Designing a minibinder against a bacterial MarR family transcriptional regulator

Target sequence: MPKDDDILLDLNQFFPYQLSILAQQVTEFIAKIYEKHGLTRTDWRVLAAVGFHGEISARDICKFTRLEKMPVSRAIAKLIRAGLLLQHPGSLDRRTNVLNLTSEGAKVHQHIIPLVKAQEERLLEGLSTQEREQLKALTVKLGQQLEVATK

Starting design, a 92-residue minibinder: DGYYERSARFILRQARKVLPPEEVRELRRYAYRFARRAERFPFEPGYYEQAVAHRDLVQAARRLARSEDRAEATREFLEARRAFVEVMRASE

Modelled complex:
């Protein structure tokens, strides 16, 4: 018989849950920018990954964006239909299909980038320079600790 | 293997066409160091500058691999390589 079946956990006092909720709120705050251009979060992350890497496969897009195959596939199809992406055999391996931005996709991507960066500044505006640096340092420290702990 | 390991091999294949062996060895060290960093935790200070320089180098390598104007493509590759090595050295 488990000895722990009477233990209570208040999720609101559980730090991993607090982080999950904050991350969701931050994501929604940024999403207001690209939603004005008819893009879901998945659409934008796909467009951004292709825009940064240039030539990239759907498999690598899933890896970079941390998104599942089916949502990514649907976003790619939507973005191709909208004239923002094109698909072709890869230059490194012609058996692998890769995505590139069209000229219109590049325009949309370039237009949205400064807007999401401005939204990021609005997110952080209430923090002092020192607080922003401390937050970044603590985020890195925790991530490094997790890598050690999971080895 | 991951995207950055594949990219490193591709970059080095192009580098051997246009760089002496000692410079290829240096580029190899930094390309694989970056690949490991990108796989582990790409939020550390200095990562973004390295990632942009790496992205530019991959694109220059692609142009060198496919270009009929090899002199221009070589010049672009050598400049992208210099920029990448510089940002990687700055983090040592």
């Amino acid at each position: 018989m488990p000895k722990d079946d009477d233990i209570l956990l208040d999720l609101n006092q559980f730090f991993p849950y607090q982080l999950s909720i904050l991350a969701q709120q931050v994501t929604e705050f940024i999403a207001k920018i690209y939603e004005k251009h008819g893009l879901t979060r998945t659409d934008w992350r796909v467009l951004a990954a292709v825009g940064f890497h240039g030539e990239i496969s759907a498999r690598d897009i899933c890896k970079f964006t941390r998104l599942e195959k089916m949502p990514v596939s649907r976003a790619i199809a939507k973005l191709i239909r909208a004239g923002l992406l094109l698909q072709h055999p890869g230059s490194l391996d012609r058996r692998t299909n890769v995505l590139n931005l069209t000229s219109e996709g590049a325009k949309v991507h370039q237009h949205i980038i400064p807007l999401v960066k401005a939204q990021e500044e609005r997110l952080l505006e209430g923090l002092s320079t020192q607080e922003r640096e401390q937050l970044k340092a603590l985020t890195v420290k925790l991530g490094q600790q997790l890598e050690v702990a999971t080895k | 293997d991951g995207y950055y390991e594949r990219s490193a091999r591709f970059i080095l294949r192009q580098a051997r066409k246009v760089l002496p062996p000692e410079e290829v060895r240096e580029l190899r060290r930094y390309a694989y160091r970056f690949a490991r960093r990108a796989e582990r935790f790409p939020f550390e200070p200095g990562y973004y500058e390295q990632a942009v320089a790496h992205r530019d180098l991959v694109q220059a390598a692609r142009r060198l691999a496919r270009s009929e104007d090899r002199a221009e493509a070589t010049r672009e590759f050598l400049e992208a390589r210099r920029a990448f090595v510089e940002v990687m050295r700055a983090s040592e």

Every structure and binding outcome described here was computed, and none was measured.

Step 1. The binder with D1E was predicted to be comparable to the starting design. Asp1, in the binder's opening loop, only grazed the target's Arg59, and the longer glutamate did no more. The start remained the working design.

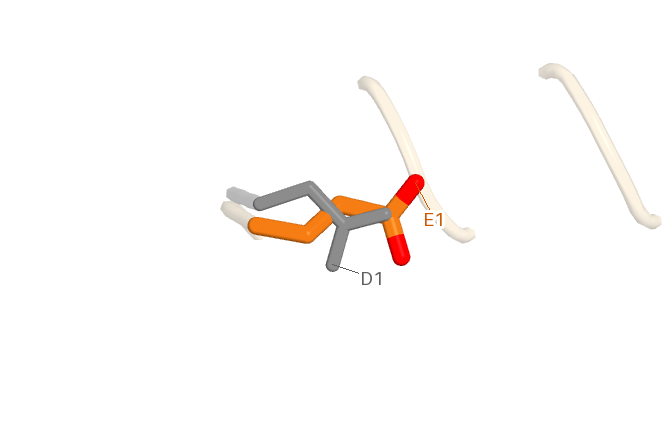
The D1E site, with no target residue near enough to draw; close-ups show old side chains in gray, new ones in orange and target residues in blue. These views use one predicted model apiece and draw its polar contacts as dashes; the text goes by what most predictions agree on, which may be fewer bonds.

Step 2. Predicted binding after D1E/F43I was about the same. In a binder loop, Phe43 had skimmed the target's Val140, whereas isoleucine packed against both Thr139 and Val140. The binder's Glu44 also reached Val140, while Glu1 had no steady contact. The extra packing brought no net benefit, and neither substitution was kept.

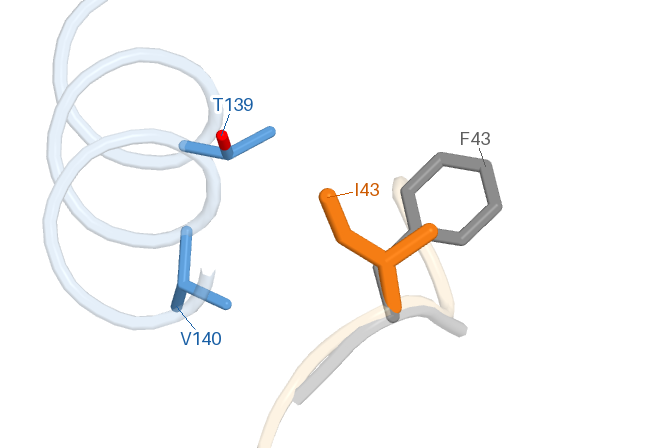
F43I beside the target's Thr139 and Val140.

Step 3. The F41L/E44R variant, modelled with the target, seemed no different as a binder. Leucine shifted the packing of loop position 41 from the target's Val140 and Gly143 to Gly143 and Gln144. Arginine gave up Glu44's hydrogen bond to Gln144, suggesting that this bond was dispensable here. The working design stood.

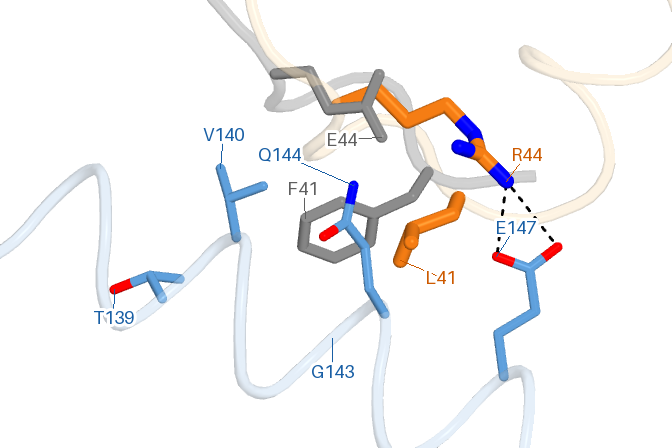
F41L/E44R near the target's Val140, Gly143 and Gln144.

Step 4. The A51I mutant was predicted to be affinity-neutral. In the binder's third helix, isoleucine packed against the target's Phe52, which alanine had only brushed. However, the binder's Val52 lost that same ring and its Phe41 lost the target's Val140, perhaps cancelling the gain. It was not retained.

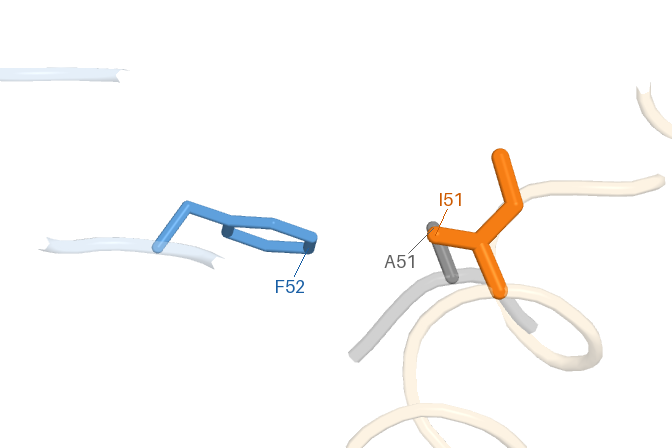
A51I beside the target's Phe52.

Step 5. The binder with R6F/R55V was predicted to be far weaker than the working design. Arg6, in the binder's first helix, had formed a salt bridge with the target's Asp60, despite the like-charged Arg59 nearby. Arg55, in the third helix, had lain against the target's Phe52 and hydrogen-bonded to its backbone. Neither hydrophobic side chain could supply those polar interactions, but the variant could not be placed reliably on the target, so that explanation was tentative. Both arginines stayed.

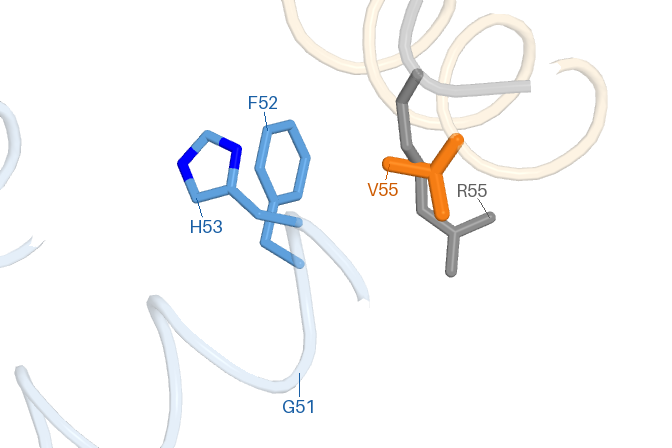
R55V with the target's Gly51, Phe52 and His53.

Step 6. Predicted binding after F10G was stronger. Phe10, in the first helix, had packed against the target's Leu92, which glycine hardly reached. With the ring gone, the binder's Arg13 hydrogen-bonded to the Leu92 backbone, Arg62 packed against Leu92, and Tyr3 met the target's His53, although Val52 left the target's Phe52. The ring had probably obstructed a closer fit. This became the working design.

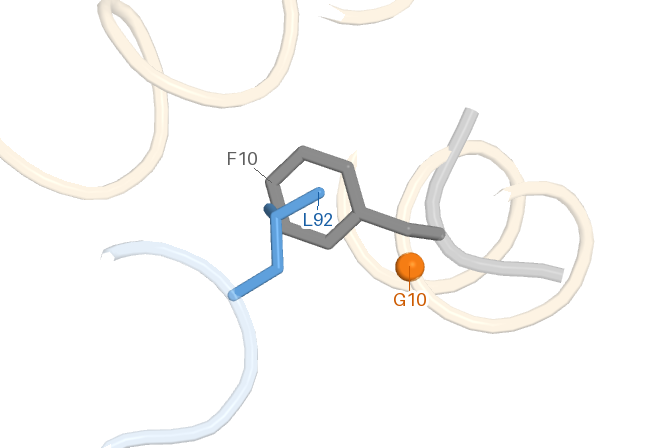
F10G opposite the target's Leu92.

Step 7. The modelled Y3F/A51M variant appeared to be a stronger binder. Tyr3 had packed against the target's His53, Asp60 and Phe64; without the hydroxyl, Phe3 met His53, Ile56 and Asp60. Flexible, nonpolar Met51 settled against the target's Phe52, which alanine had scarcely reached. The binder's Tyr4, Gln14 and Pro45 gained packing on His53, Leu92 and Val140 respectively, while Phe41 lost Val140 and Gly143. Neither substitution could be credited alone, and both entered the working design.

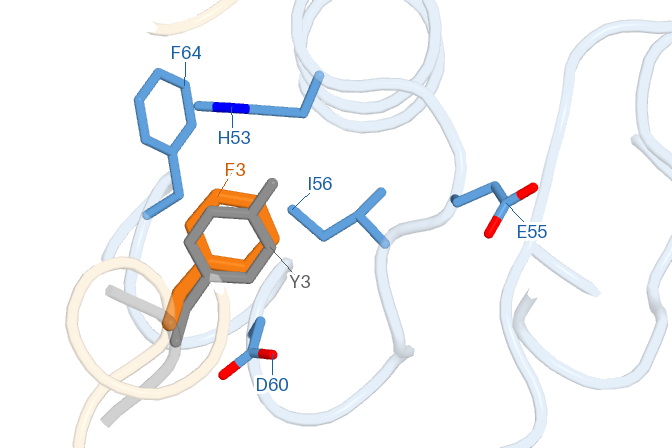
Y3F among the target's His53, Ile56, Asp60 and Phe64.

Step 8. The G10F/P45I mutant was classed as sharply reducing predicted affinity. The restored Phe10 packed against the target's Leu92, but the binder's Arg13 and Gln14 lost their hold on that residue. Isoleucine at position 45, in the third helix, met the target's Lys136 in place of Val140. Renewed crowding at position 10 was a plausible cause, though either change could have contributed. Both were dropped.

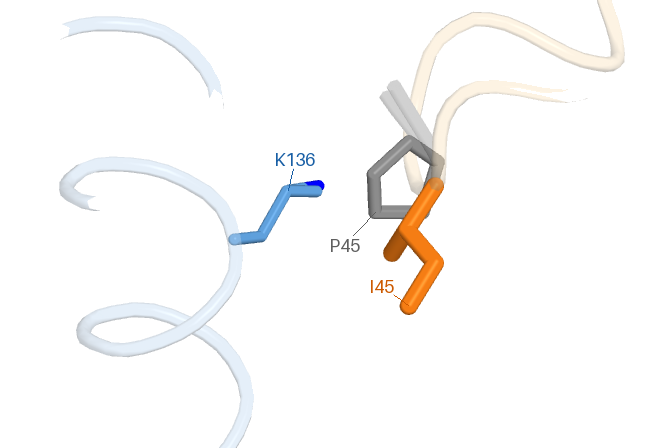
P45I near the target's Lys136, with the old binder laid onto the new pose.

Step 9. The binder with G10I was predicted to be much weaker. Isoleucine also packed against the target's Leu92, and again the binder's Arg13 and Gln14 lost their contacts there. Arg62 lost its salt bridge to the target's Glu55 too. This single substitution supported the inference that bulk at position 10 displaced more useful interactions. Glycine stayed.

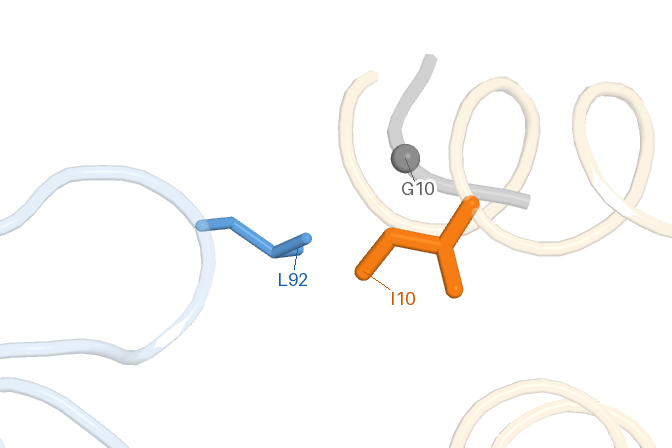
G10I opposite the target's Leu92.

Step 10. Predicted binding after R40E/P42S was weaker. Loop position 40 grazed the target's Glu147 before and after, but now carried the same charge. Serine lost Pro42's slight contact with the target's Arg66, and the binder's Phe43 replaced Pro45 against Val140. Charge repulsion or a looser loop might have been responsible. The pair was discarded.

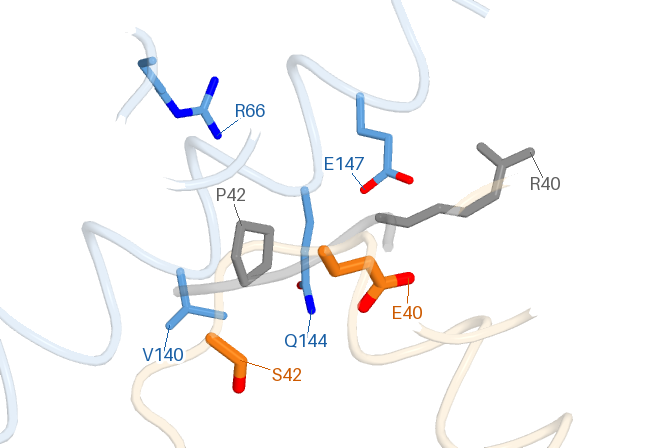
R40E/P42S with the target's Arg66, Val140, Gln144 and Glu147.

Step 11. The P42E variant seemed a weaker binder when modelled. Despite its complementary charge, glutamate made no steady contact with the target's Arg66. Once more the binder's Phe43 took over from Pro45 at the target's Val140, suggesting that the rigid Pro42 had helped shape the loop. Proline was retained.

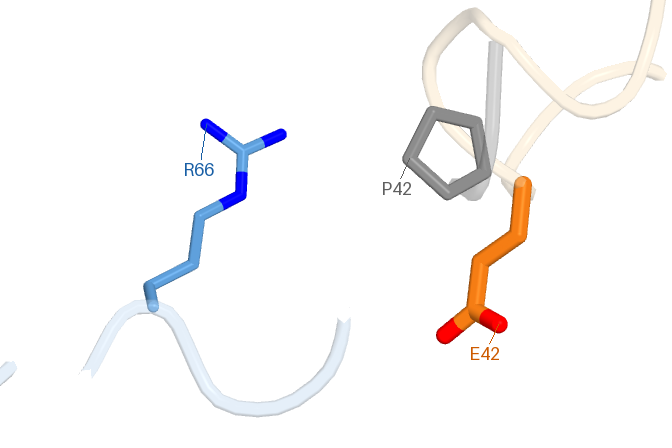
P42E near the target's Arg66.

Step 12. The A65V mutant came out affinity-neutral in the prediction. Both side chains, in the third helix, only skimmed the target's Ser91 and Leu92. The binder's Arg40 gained packing on Glu147, while Gln14 lost Leu92 and Arg62 lost a hydrogen bond to the Gly54 backbone. Valine was tolerated but not adopted.

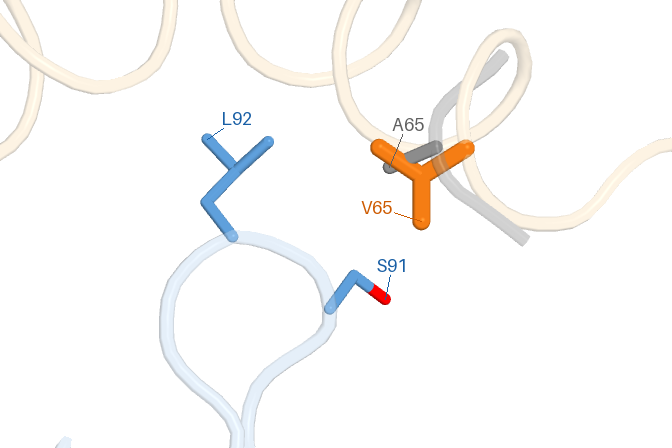
A65V beside the target's Ser91 and Leu92.

Step 13. The binder with E44Y was predicted to be far weaker. Glutamate and tyrosine alike made only glancing contact with the target's Val140 and Gln144, so local contacts did not explain the drop. Farther away, the binder's Tyr4, Gln14 and Arg62 lost contacts with His53, Leu92 and Gly54 respectively. Glu44 stayed.

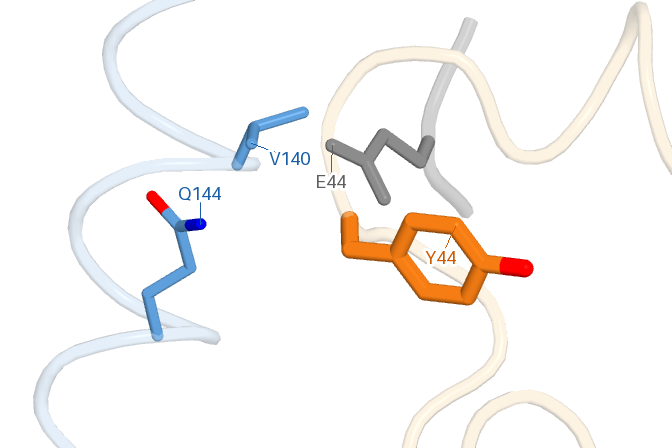
E44Y near the target's Val140 and Gln144.

Step 14. Predicted binding after A61S was much weaker. Ala61, in the third helix, had lightly touched the target's Leu92; serine made no steady contact. The binder's Gln14 also lost Leu92, and Pro45 lost Val140. A polar hydroxyl may have suited the leucine's surroundings poorly, and serine favors helices less than alanine does. It was rejected.

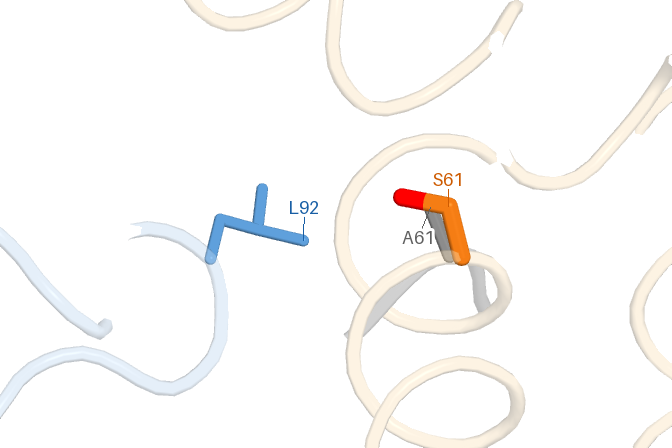
A61S near the target's Leu92.

Step 15. The F43M/V58L variant, modelled in the complex, appeared to bind more strongly. Methionine kept Phe43's faint contact with the target's Val140 but not with Arg66. In the third helix, Leu58 just reached the target's Leu92, where valine had made no steady contact, while the binder's Tyr4 lost His53. These small shifts did not clearly explain the gain. Both substitutions joined the working design.

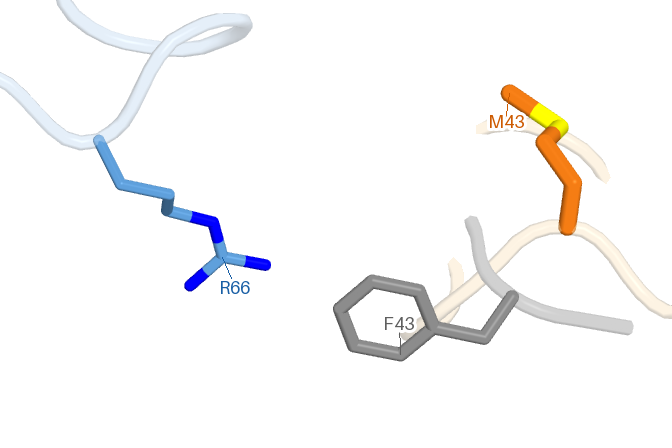
F43M near the target's Arg66.

Step 16. The F3Q/I11L mutant was predicted to lower affinity greatly. In this working design Phe3 packed against the target's His53, Asp60 and Phe64, but glutamine kept only Asp60. Position 11, also in the first helix, grazed the target's Leu92 either way. The binder's Tyr4 lost Phe64 and Ala61 lost Leu92. Removing the ring seemed the likelier cause, though it was not tested alone. Neither change was kept.

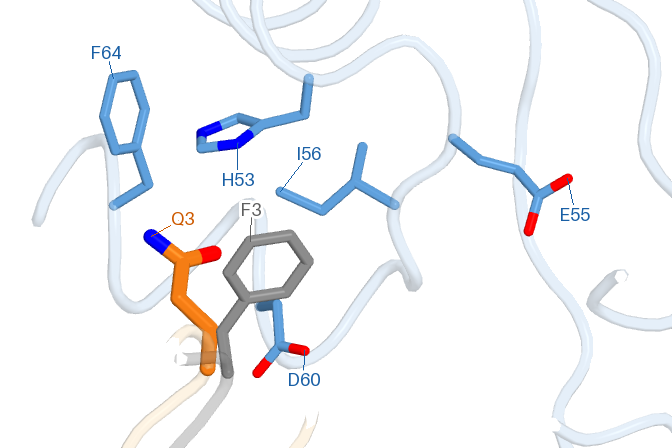
F3Q among the target's His53, Ile56, Asp60 and Phe64.

Step 17. The binder with R6T/R66S was predicted to be far weaker. Short, neutral threonine lost Arg6's salt bridge to the target's Asp60. In the third helix, serine lost the light contacts that the binder's Arg66 had made with the target's Glu55 and Ser91. As in step 5, the result hinted that Arg6 mattered, without isolating it. The working design stood.

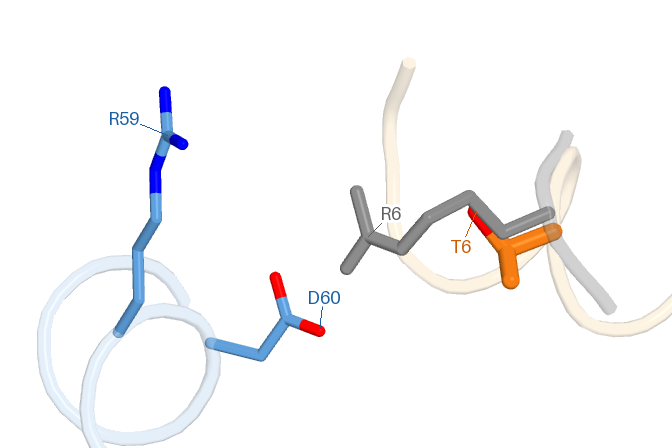
R6T near the target's Arg59 and Asp60.

Step 18. Predicted binding after Y4F/A61Q was much weaker. Phe4 still packed against the target's Phe64, but glutamine only brushed Leu92, against which Ala61 had packed. The binder's Arg13 and Gln14 also lost Leu92, and new contacts, including a salt bridge from Arg40 to the target's Glu147, did not compensate. Together with A61S, this suggested that position 61 disfavored polar side chains. The pair was dropped.

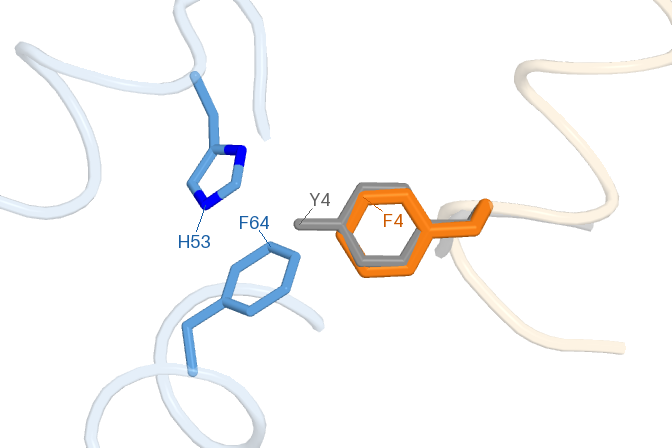
Y4F beside the target's His53 and Phe64.

The best design overall came from step 15 and carried Y3F/F10G/F43M/A51M/V58L. It was predicted to bind far more strongly than the start, with a confidently modelled interface.

Final sequence: DGFYERSARGILRQARKVLPPEEVRELRRYAYRFARRAERFPMEPGYYEQMVAHRDLLQAARRLARSEDRAEATREFLEARRAFVEVMRASE

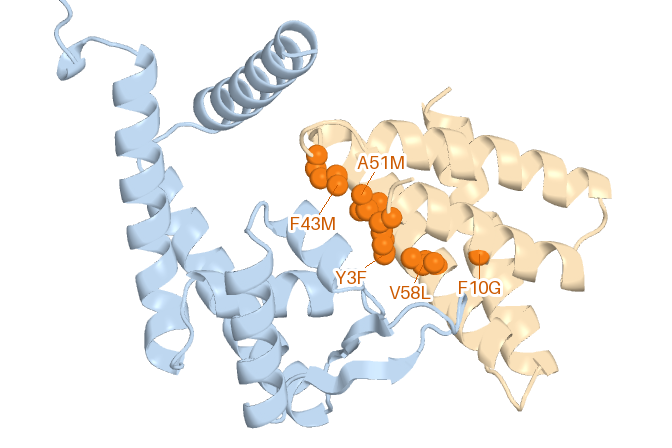
The final complex, with the target in pale blue, the binder in pale orange and side chains that differ from the start as orange spheres.

For this target, the predictions favored aromatic rings at binder positions 3 and 4, covering the target's His53 and Phe64, and Arg6 paired with its Asp60. At the target's Phe52 they favored nonpolar packing from Met51 and the long side chain of Arg55. The binder's Arg62 was central in the final model, hydrogen-bonding to the target's backbone from His53 to Glu55 and forming a salt bridge with Glu55, although it was never substituted.

Around the target's Leu92, the predictions favored glycine at binder position 10 and alanine at 61, with Arg13 reaching the backbone and Gln14 packing alongside. In the binder's loop they favored keeping Pro42 and Glu44. Met43 and Leu58 were supported only as a pair, as were Phe3 and Met51. They argued against bulk at position 10, polar residues at 61, tyrosine at 44 and, less directly, removing the ring at 3 or the arginine at 6.